The target is a 2'-5' RNA ligase family protein from Microbacteriaceae, and the binder is a 63-residue minibinder. These are in silico predictions: structures and outcomes alike are computed from a model's view of the interface, and nothing here is measured.

Target sequence: MRSVEVLLDPESDARVRGQWEALEAAGIPSLALHTSDSNRPHLTLVAGAELTAPEPGSLGPLPTTVDLGAVLLFPHAGRFVLAWGVVRSPALDALHARATRLIPGGVETSLPDAWTPHISIARRLRAEQLGAAVPLLGEPFSAGLAGVRFWNGDTRTLTDL

Starting binder sequence: MLVLYRQANGQIIIVLSPSLMKKLDKKVIKFFKKIQDDEDELIKRVSKFDKDGEVIIFYFEDD

Folding the sequences together gives this model.
């Protein structure tokens, strides 16, 4: 799987990583289990099996901030993914539209009418873990955005965009 | 409040209100266990409503 991913600014990145660590401290697995440099909080714009990286800078400006306004749960294979929901805005929708136009071949949930923007916190949680996990995310907040990358899961490589 | 809707790929998304984010009571956890144990049946029911253009909204009161 390949993806175009927006990164958070240093302050917001540290805050989300703090939520990952709080889950680990409570005995709840989070995305903090992965120690590679590629393991960072991110917002996926487009995902797909056959994506090609666009030219660096071609996606244009990022919104300065996005609002993390709700907690999302994605039921999957008898477990849950826990994520911050990202509130859509004209600026974010414009960025997403540019990304899907420049990078064809995304999965259906990457298309403008089907995209649910989110930042994953933990995967494969059981229902009984959610009572402890969800409150550890704290209050809704605004996160700064800084940088875009292309992840190639087939080669496990990153390209700065 | 808890909102449940279906993505284009058939995946269910559960959205938690700010009050539920602070504290998930037993009724909400029991509902999540139900989804965990019987995900296919719940997804089939939501897919039917989504096909008809309805969003299912579940309300849970704090205890």
């Amino acid at each position: 799987m390949r993806s175009v991913e927006v990164l958070l600014d240093p302050e917001s990145d540290a805050r989300v990583r703090g939520q990952w660590e709080a889950l680990e401290a409570a005995g709840i697995p989070s995305l903090a289990l992965h120690t590679s440099d590629s393991n960072r909080p991110h917002l996926t714009l487009v995902a797909g099996a056959e994506l090609t990286a666009p030219e660096p800078g071609s996606l244009g400006p990022l919104p300065t901030t996005v609002d993390l306004g709700a907690v999302l749960l994605f039921p999957h294979a008898g477990r849950f993914v826990l994520a911050w929901g990202v509130v859509r805005s004209p600026a974010l929708d414009a960025l997403h539209a540019r990304a899907t136009r420049l990078i064809p071949g995304g999965v259906e949930t990457s298309l403008p009418d089907a995209w649910t923007p989110h930042i994953s916190i933990a995967r494969r949680l059981r229902a009984e873990q959610l009572g402890a996990a969800v409150p550890l995310l704290g209050e809704p907040f605004s996160a700064g955005l800084a940088g875009v990358r292309f992840w190639n899961g087939d080669t496990r490589t990153l390209t700065d965009l | 409040m808890l909102v449940l809707y279906r993505q284009a790929n058939g995946q269910i998304i559960i959205v938690l209100s700010p009050s539920l984010m602070k504290k998930l009571d037993k009724k909400v956890i029991k509902f999540f266990k139900k989804i965990q144990d019987d995900e296919d049946e719940l997804i089939k029911r939501v897919s039917k409503f989504d096909k008809d253009g309805e969003v299912i909204i579940f309300y849970f009161e704090d205890d």

The target site is built around a strand running from Ala70 to Pro75, with Phe80 nearby. Beside it lie helix residues Ala127, Leu130 and Val134, which extend the greasy surface. Polar and charged groups sit at the edges: Thr116 and the loop at Asp113 and Ala114 on one side, Arg126 on another, and Glu139 next to Pro140 on a third.

In the starting model, binder strand 2 pairs with the target strand. Binder Ile14 and Leu16 form backbone-to-backbone hydrogen bonds with target Leu73 and Val71, and binder Phe32 covers target Leu73, Phe80, Ala127 and Leu130. Each mutant below is compared with the template, meaning the best-ranked design up to that point. The starting design is the first template.

## Mutant 1: K22L

This mutant replaces Lys22, in binder helix 1, with leucine. For K22L, the model expects binding to fall. In the template, Lys22 only grazes target Pro135 and Glu139; the leucine keeps a faint touch on Pro135 alone. Nearby, binder Met21 loses target Pro140 and binder Leu24 loses target Leu130, while binder Pro18 gains Pro140. A likely reason is the loss of a positive charge beside the acidic Glu139. The template is unchanged.

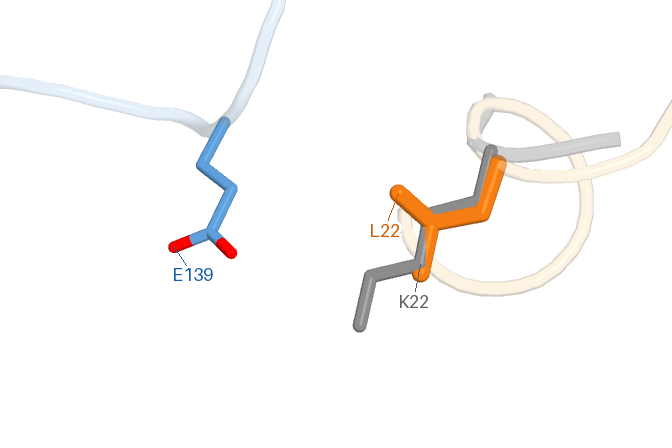
Close-up of K22L, with the old side chain in gray, the new one in orange and target residue Glu139 in blue. In every panel, a dashed line is a polar contact in that particular model; some don't hold up in repeat predictions, and the text doesn't count them.

## Mutant 2: Y5S + L16S + I35H

Three replacements are made together: Tyr5 in strand 1 to serine, Leu16 in the loop after strand 2 to serine, and Ile35 in helix 2 to histidine. One would expect this mutant to bind the target far more weakly than the template. Before the change, binder Tyr5 hydrogen-bonds to target Thr116, Leu16 packs against target Val71, Leu73 and Val134, and Ile35 rests on target Pro75 and Phe80. Afterwards the model no longer places any of the three side chains reliably. Putting polar groups where two greasy ones met an apolar surface probably contributes, but the three effects cannot be separated. The template stays as it was.

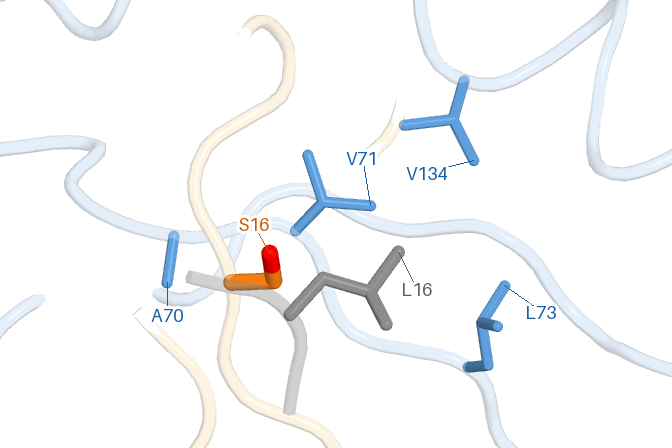
Close-up of L16S, showing target residues Ala70, Val71, Leu73 and Val134.

## Mutant 3: Q36E

Here Gln36, in binder helix 2, becomes glutamate. Owing to Q36E, the complex is predicted to stay about as strong as before. Both side chains hydrogen-bond to the backbone of target Ala127 and lie against target Gly78 and Arg126. The glutamate adds a salt bridge with Arg126 but gives up packing on target Phe80 and Ala127. The gain in charge pairing may simply offset the lost packing. The replacement is not carried forward.

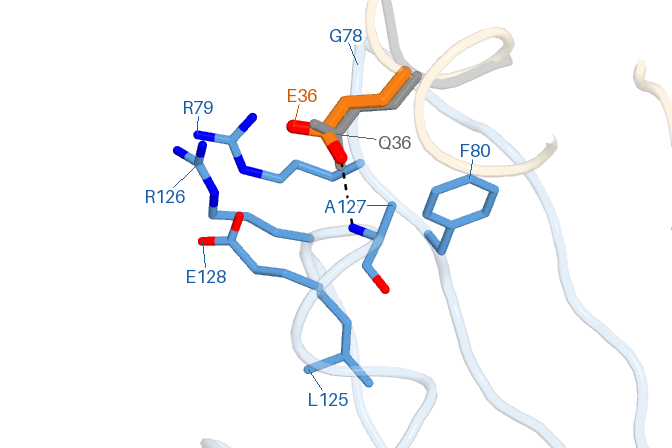
Close-up of Q36E, showing target residues Gly78, Arg79, Phe80, Leu125, Arg126, Ala127 and Glu128.

## Mutant 4: I13V

This mutant trims Ile13, in the middle of binder strand 2, to valine. For I13V, the model expects binding to rise. The isoleucine packs on target Leu72, Phe74 and Thr116; the valine keeps the first two and loses Thr116. Binder Gln11, on the same strand, gains a side-chain hydrogen bond to the backbone of target Pro75. Valine is still greasy enough for this surface, but the contacts do not clearly explain why the smaller residue ranks higher. I13V enters the template.

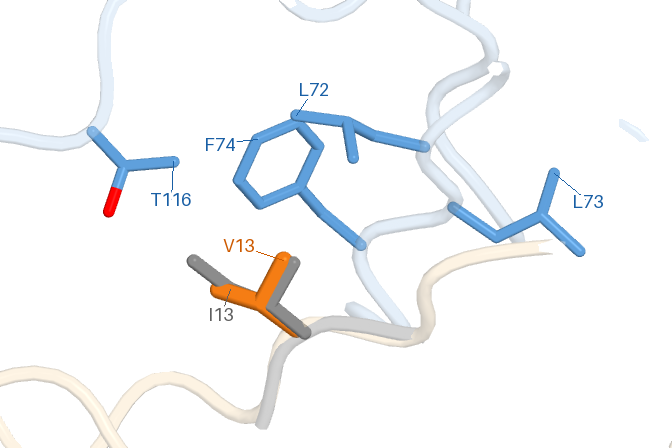
Close-up of I13V, showing target residues Leu72, Leu73, Phe74 and Thr116.

## Mutant 5: N9S

Asn9, in the binder loop between strands 1 and 2, is replaced by serine. One would expect the N9S mutant to bind the target more tightly than the template. The asparagine packs on target Thr109, and the serine reaches both Glu108 and Thr109. Binder Gln7 and Ala8 now meet target Ala114, and Gln11 meets Thr109. In exchange, Tyr5 loses its hydrogen bond to target Thr116, Gln7 loses Thr109, and Gln11 loses its bond to the Pro75 backbone. The smaller side chain may let the loop settle more closely on the target. N9S joins I13V in the template.

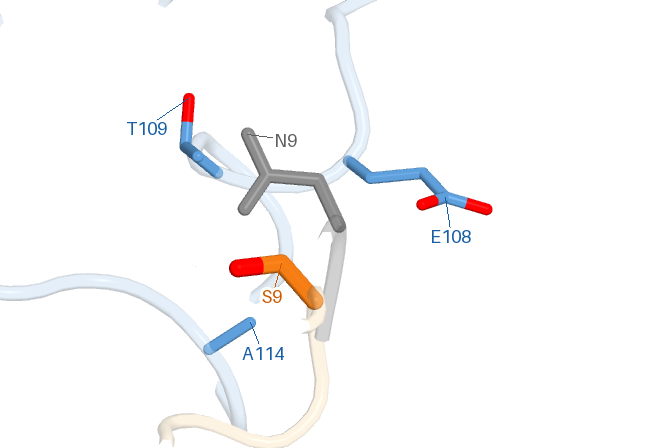
Close-up of N9S, showing target residues Glu108, Thr109 and Ala114.

## Mutant 6: I12F

Ile12, in binder strand 2, becomes phenylalanine. Owing to I12F, the complex is expected to hold at about its previous strength. Either side chain packs on target Pro75. Around it, binder Leu42 gains Pro75 while Ile35 and Glu39 lose it, and Val13 loses target Thr116. A greasy residue meets the proline in both cases, which may be why little changes. The template keeps Ile12.

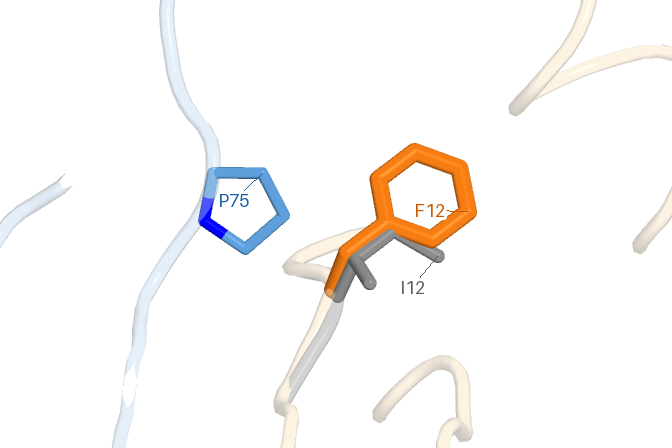
Close-up of I12F, showing target residue Pro75.

## Mutant 7: L16M

Leu16, in the loop after strand 2, is replaced by methionine. For L16M, the model expects binding to fall. Yet the methionine keeps every contact listed for the leucine: the backbone hydrogen bond with target Val71 and the packing on Val71, Leu73 and Val134. The only other shift is in binder Met21, which trades target Pro140 for Val134. The contacts therefore do not explain the drop, though methionine's greater flexibility is one possible cause. The template is unchanged.

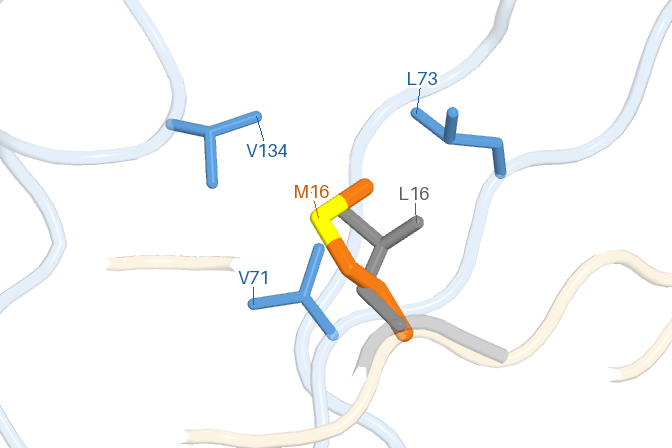
Close-up of L16M, showing target residues Val71, Leu73 and Val134.

## Mutant 8: A8Y + K22N + F32M

This mutant combines Ala8 to tyrosine in the first loop, Lys22 to asparagine in helix 1, and Phe32 to methionine in helix 2. One would expect it to bind the target more weakly than the template. Tyr8 sits on target Asp113 where Ala8 touched Ala114. In the current template Lys22 forms a salt bridge with target Glu139, and Asn22 merely brushes Pro135. Met32 keeps the phenylalanine's contacts with target Leu73, Phe80 and Leu130. Binder Met21 also loses target Ala70, Trp84 and Pro140, gaining only Val134. The lost charge pair is a plausible contributor, but no single replacement can be blamed. None is kept.

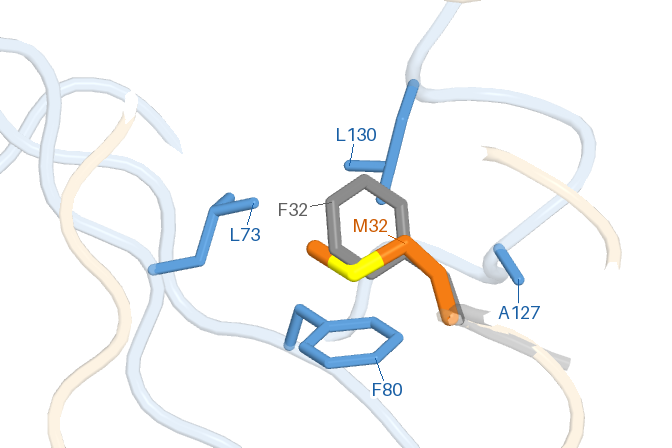
Close-up of F32M, showing target residues Leu73, Phe80, Ala127 and Leu130.

## Mutant 9: Q7K + I12F + M21R

Three replacements come together: Gln7 to lysine in the first loop, Ile12 to phenylalanine in strand 2, and Met21 to arginine in helix 1. Owing to Q7K + I12F + M21R, the complex is predicted to strengthen. Gln7 gives up target Ala114 and Thr116, and Lys7 finds no steady partner. Phe12 stays on target Pro75. Met21 packed on target Ala70, Val71, Trp84 and Pro140; Arg21 keeps Val71 and Pro140, and adds a salt bridge with Glu139 and a side-chain hydrogen bond to the Gly138 backbone. Binder Arg6 now packs on target Ala114 and hydrogen-bonds to the Asp113 backbone, despite lying near the like-charged Arg88. Pairing Arg21 with acidic Glu139 is a likely source of the gain, though the trio is not separated. All three enter the template.

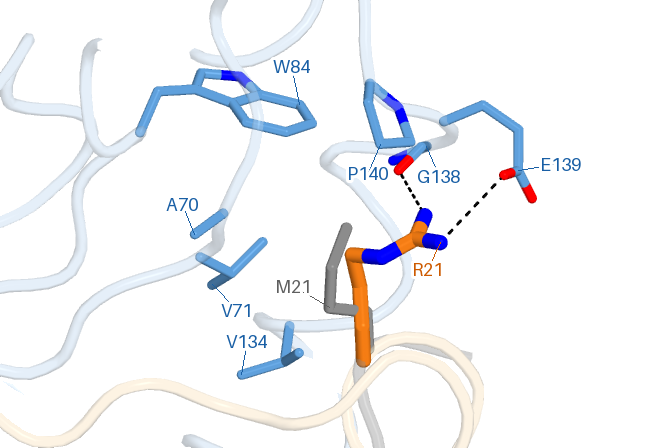
Close-up of M21R, showing target residues Ala70, Val71, Trp84, Val134, Gly138, Glu139 and Pro140.

## Mutant 10: F32L

Phe32, in binder helix 2, is replaced by leucine. For F32L, the model expects binding to fall. The phenylalanine packs on target Leu73, Phe80 and Leu130, and the leucine no longer reaches Leu130. Binder Arg6 also loses its contacts with target Asp113 and Ala114, while Lys7 gains Ala114, Leu24 gains Val134 and Gln36 gains Phe80. The smaller, non-aromatic side chain probably covers this greasy patch less well. Phe32 remains in the template.

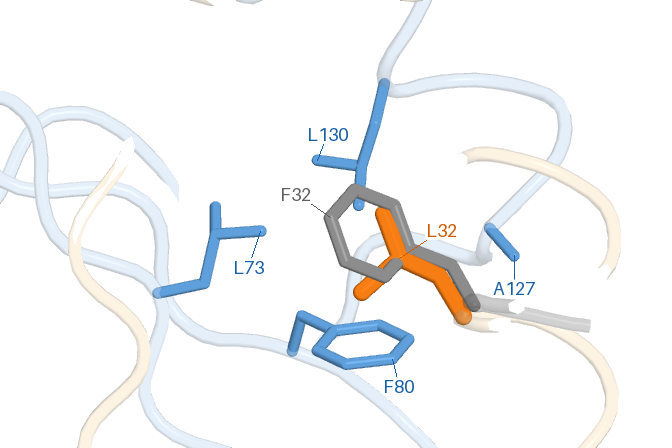
Close-up of F32L, showing target residues Leu73, Phe80, Ala127 and Leu130.

## Mutant 11: A8P

Ala8, in the loop between strands 1 and 2, becomes proline. One would expect the A8P mutant to bind the target more weakly than the template. Ala8 barely meets target Glu108, whereas Pro8 packs on Asp113. Binder Arg6 loses its hydrogen bond to the Asp113 backbone and its packing on Ala114, although Lys7, Ser9 and Leu24 pick up target Ala114, Thr109 and Val134. Proline's rigidity may disturb the loop that supports Arg6. The template keeps Ala8.

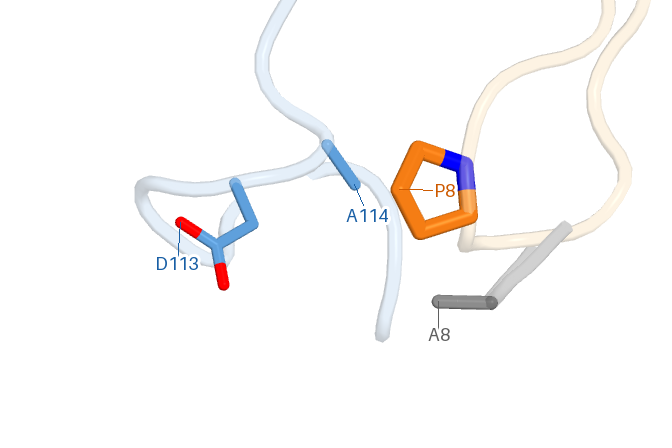
Close-up of A8P, showing target residues Asp113 and Ala114.

## Mutant 12: A8P + Q36E + L42F

This mutant joins A8P and Q36E with a replacement of Leu42, in binder helix 3, by phenylalanine. Owing to A8P + Q36E + L42F, the complex is predicted to weaken. Pro8 only skims target Glu108 and Asp113, and Arg6 again loses Asp113 and Ala114. Glu36 keeps its bond to the Ala127 backbone and gains a salt bridge with target Arg126, but sits near the like-charged Glu128. Phe42 loses Leu42's contact with target Pro75. Lys7 gains hydrogen bonds to Thr116 and the Ala114 backbone. A8P alone already ranks lower, so it may account for much of the drop; the other shares are unknown. The template is unchanged.

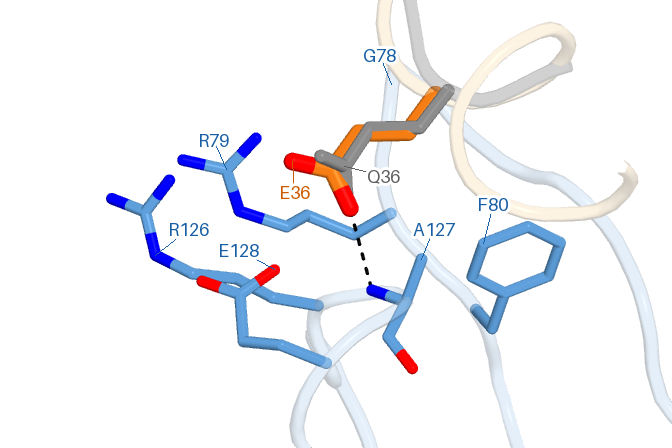
Close-up of Q36E, showing target residues Gly78, Arg79, Phe80, Arg126, Ala127 and Glu128.

## Mutant 13: L20A

Leu20, in binder helix 1, is cut back to alanine. For L20A, the model expects binding to fall. Leu20 barely touches target Val134, and Ala20 touches nothing. Binder Arg21 and Leu24 even gain contacts with Val134, while Val13 loses target Thr116 and Ile14 loses Pro75. The direct contacts are too slight to explain the result; the bulk of Leu20 may matter more inside the binder. Leu20 stays.

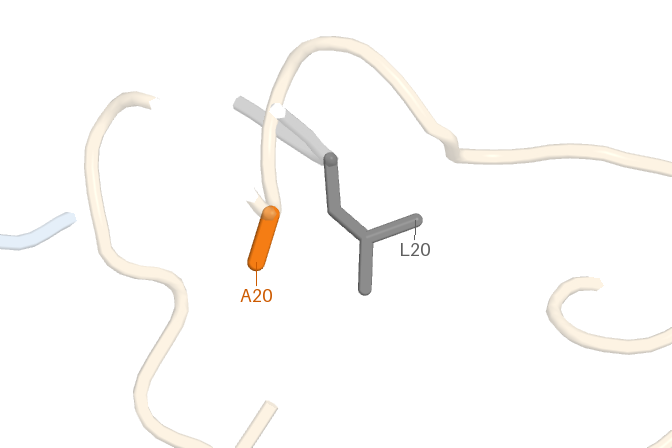
Close-up of L20A, where no target residue is close enough to be drawn.

## Mutant 14: Q11L

Gln11, in binder strand 2, is replaced by leucine. One would expect the Q11L mutant to bind the target far more weakly than the template. Both side chains pack on target Phe74 and Thr109, and the only listed loss is binder Leu42's contact with target Pro75. Leucine lacks glutamine's polar group, which may be missed at this edge, but the contacts do not account for so large a drop. Gln11 stays.

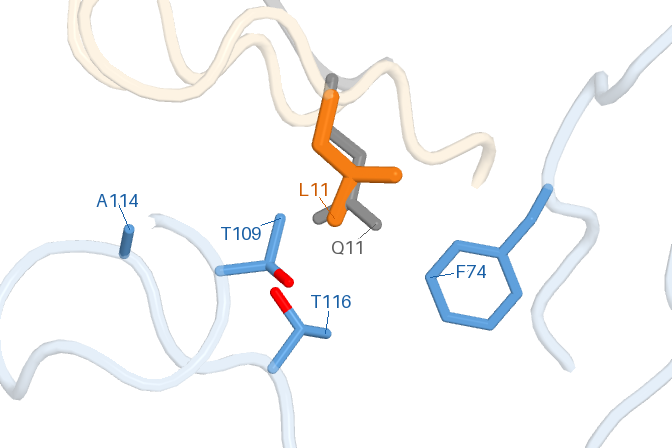
Close-up of Q11L, showing target residues Phe74, Thr109, Ala114 and Thr116.

## Mutant 15: F32L + Q36E + K44R

Phe32 to leucine and Gln36 to glutamate, both in helix 2, are combined with Lys44 to arginine in helix 3. Owing to F32L + Q36E + K44R, the complex is expected to weaken. Leu32 again loses target Leu130. Glu36 gains its salt bridge with target Arg126 and keeps the Ala127 backbone bond. Residue 44 has no steady target contact in either form. Binder Arg6 once more loses Asp113 and Ala114. F32L ranks lower by itself, so the smaller side chain is a reasonable suspect, and the added charge pair does not make up the difference. The template is unchanged.

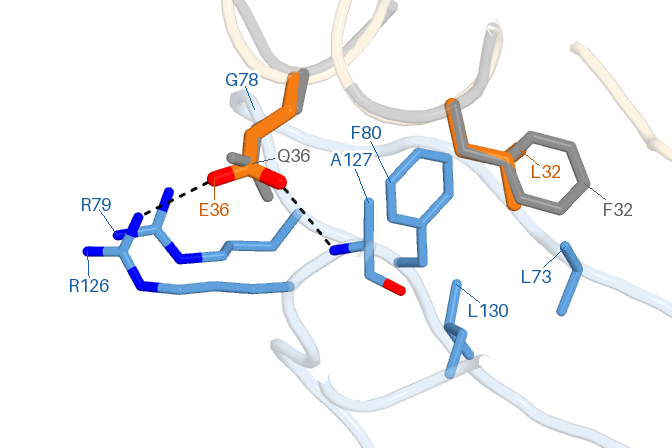
Close-up of Q36E and F32L, showing target residues Leu73, Gly78, Arg79, Phe80, Arg126, Ala127 and Leu130.

## Mutant 16: A8P + F31I + Q36E

A8P and Q36E return, now with Phe31 in helix 2 replaced by isoleucine. For A8P + F31I + Q36E, the model expects binding to fall sharply. Pro8 packs on target Ala114, but Arg6 loses both Ala114 and the Asp113 backbone. Glu36 keeps the Ala127 backbone bond and touches Gly78, this time without its salt bridge to Arg126. Residue 31 makes no steady target contact before or after. Losing an aromatic ring there might disturb the binder's own packing, but F31I is never tested alone. The template is unchanged.

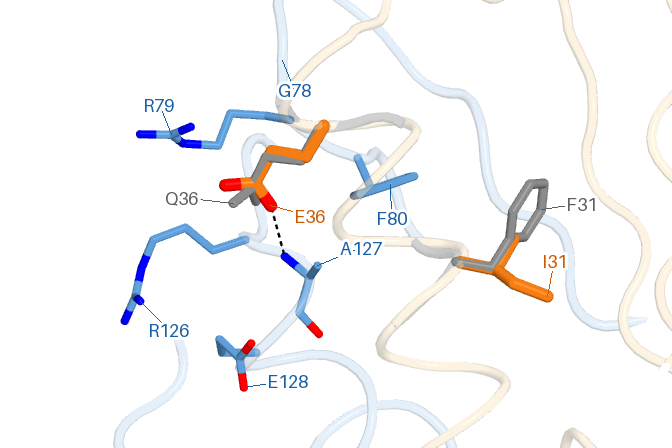
Close-up of Q36E and F31I, showing target residues Gly78, Arg79, Phe80, Arg126, Ala127 and Glu128.

## The final design

The best-ranked design is the template formed at mutant 9. It carries Q7K, N9S, I12F, I13V and M21R, and is predicted to bind far better than the starting design.

Final binder sequence: MLVLYRKASGQFVIVLSPSLRKKLDKKVIKFFKKIQDDEDELIKRVSKFDKDGEVIIFYFEDD

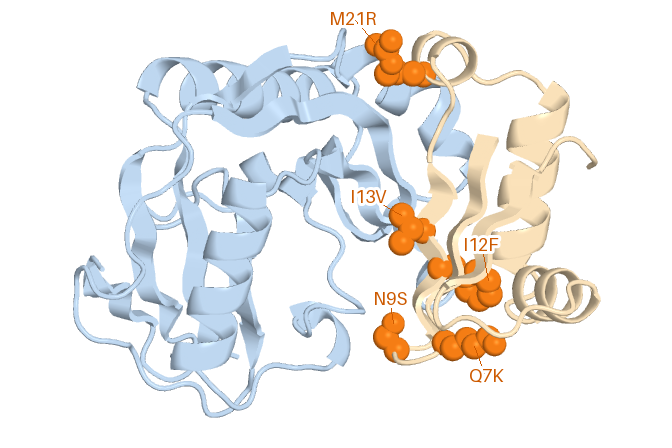
The whole final complex, with the target in pale blue, the binder in pale orange and the side chains that differ from the start as orange spheres.

## What this target wants from a binder

The predictions favor a greasy core with polar and charged groups placed at its rim. Along the target strand, binder position 13 does better with valine than isoleucine, and position 16 favors leucine over methionine; serine there appears only in a poor triple mutant. Position 12 needs a greasy residue against target Pro75, and isoleucine and phenylalanine look equivalent when compared directly. Position 32 favors phenylalanine, whose ring covers target Leu73, Phe80 and Leu130.

At the rim, a positive charge facing target Glu139 appears useful. Losing Lys22 to leucine is unfavorable, and Arg21 arrives with a clear gain, though in company with two other replacements. Position 11 strongly favors glutamine over leucine. Position 36 accepts glutamine or glutamate about equally when tested alone, so a salt bridge with target Arg126 is no assured gain.

In the first loop, small residues are the safer choice: serine at position 9, and alanine rather than proline at position 8. Leu20 is worth keeping although it hardly touches the target. The changes to avoid are polar residues in the greasy core, a smaller side chain at position 32, and a rigid proline in the loop beside Arg6.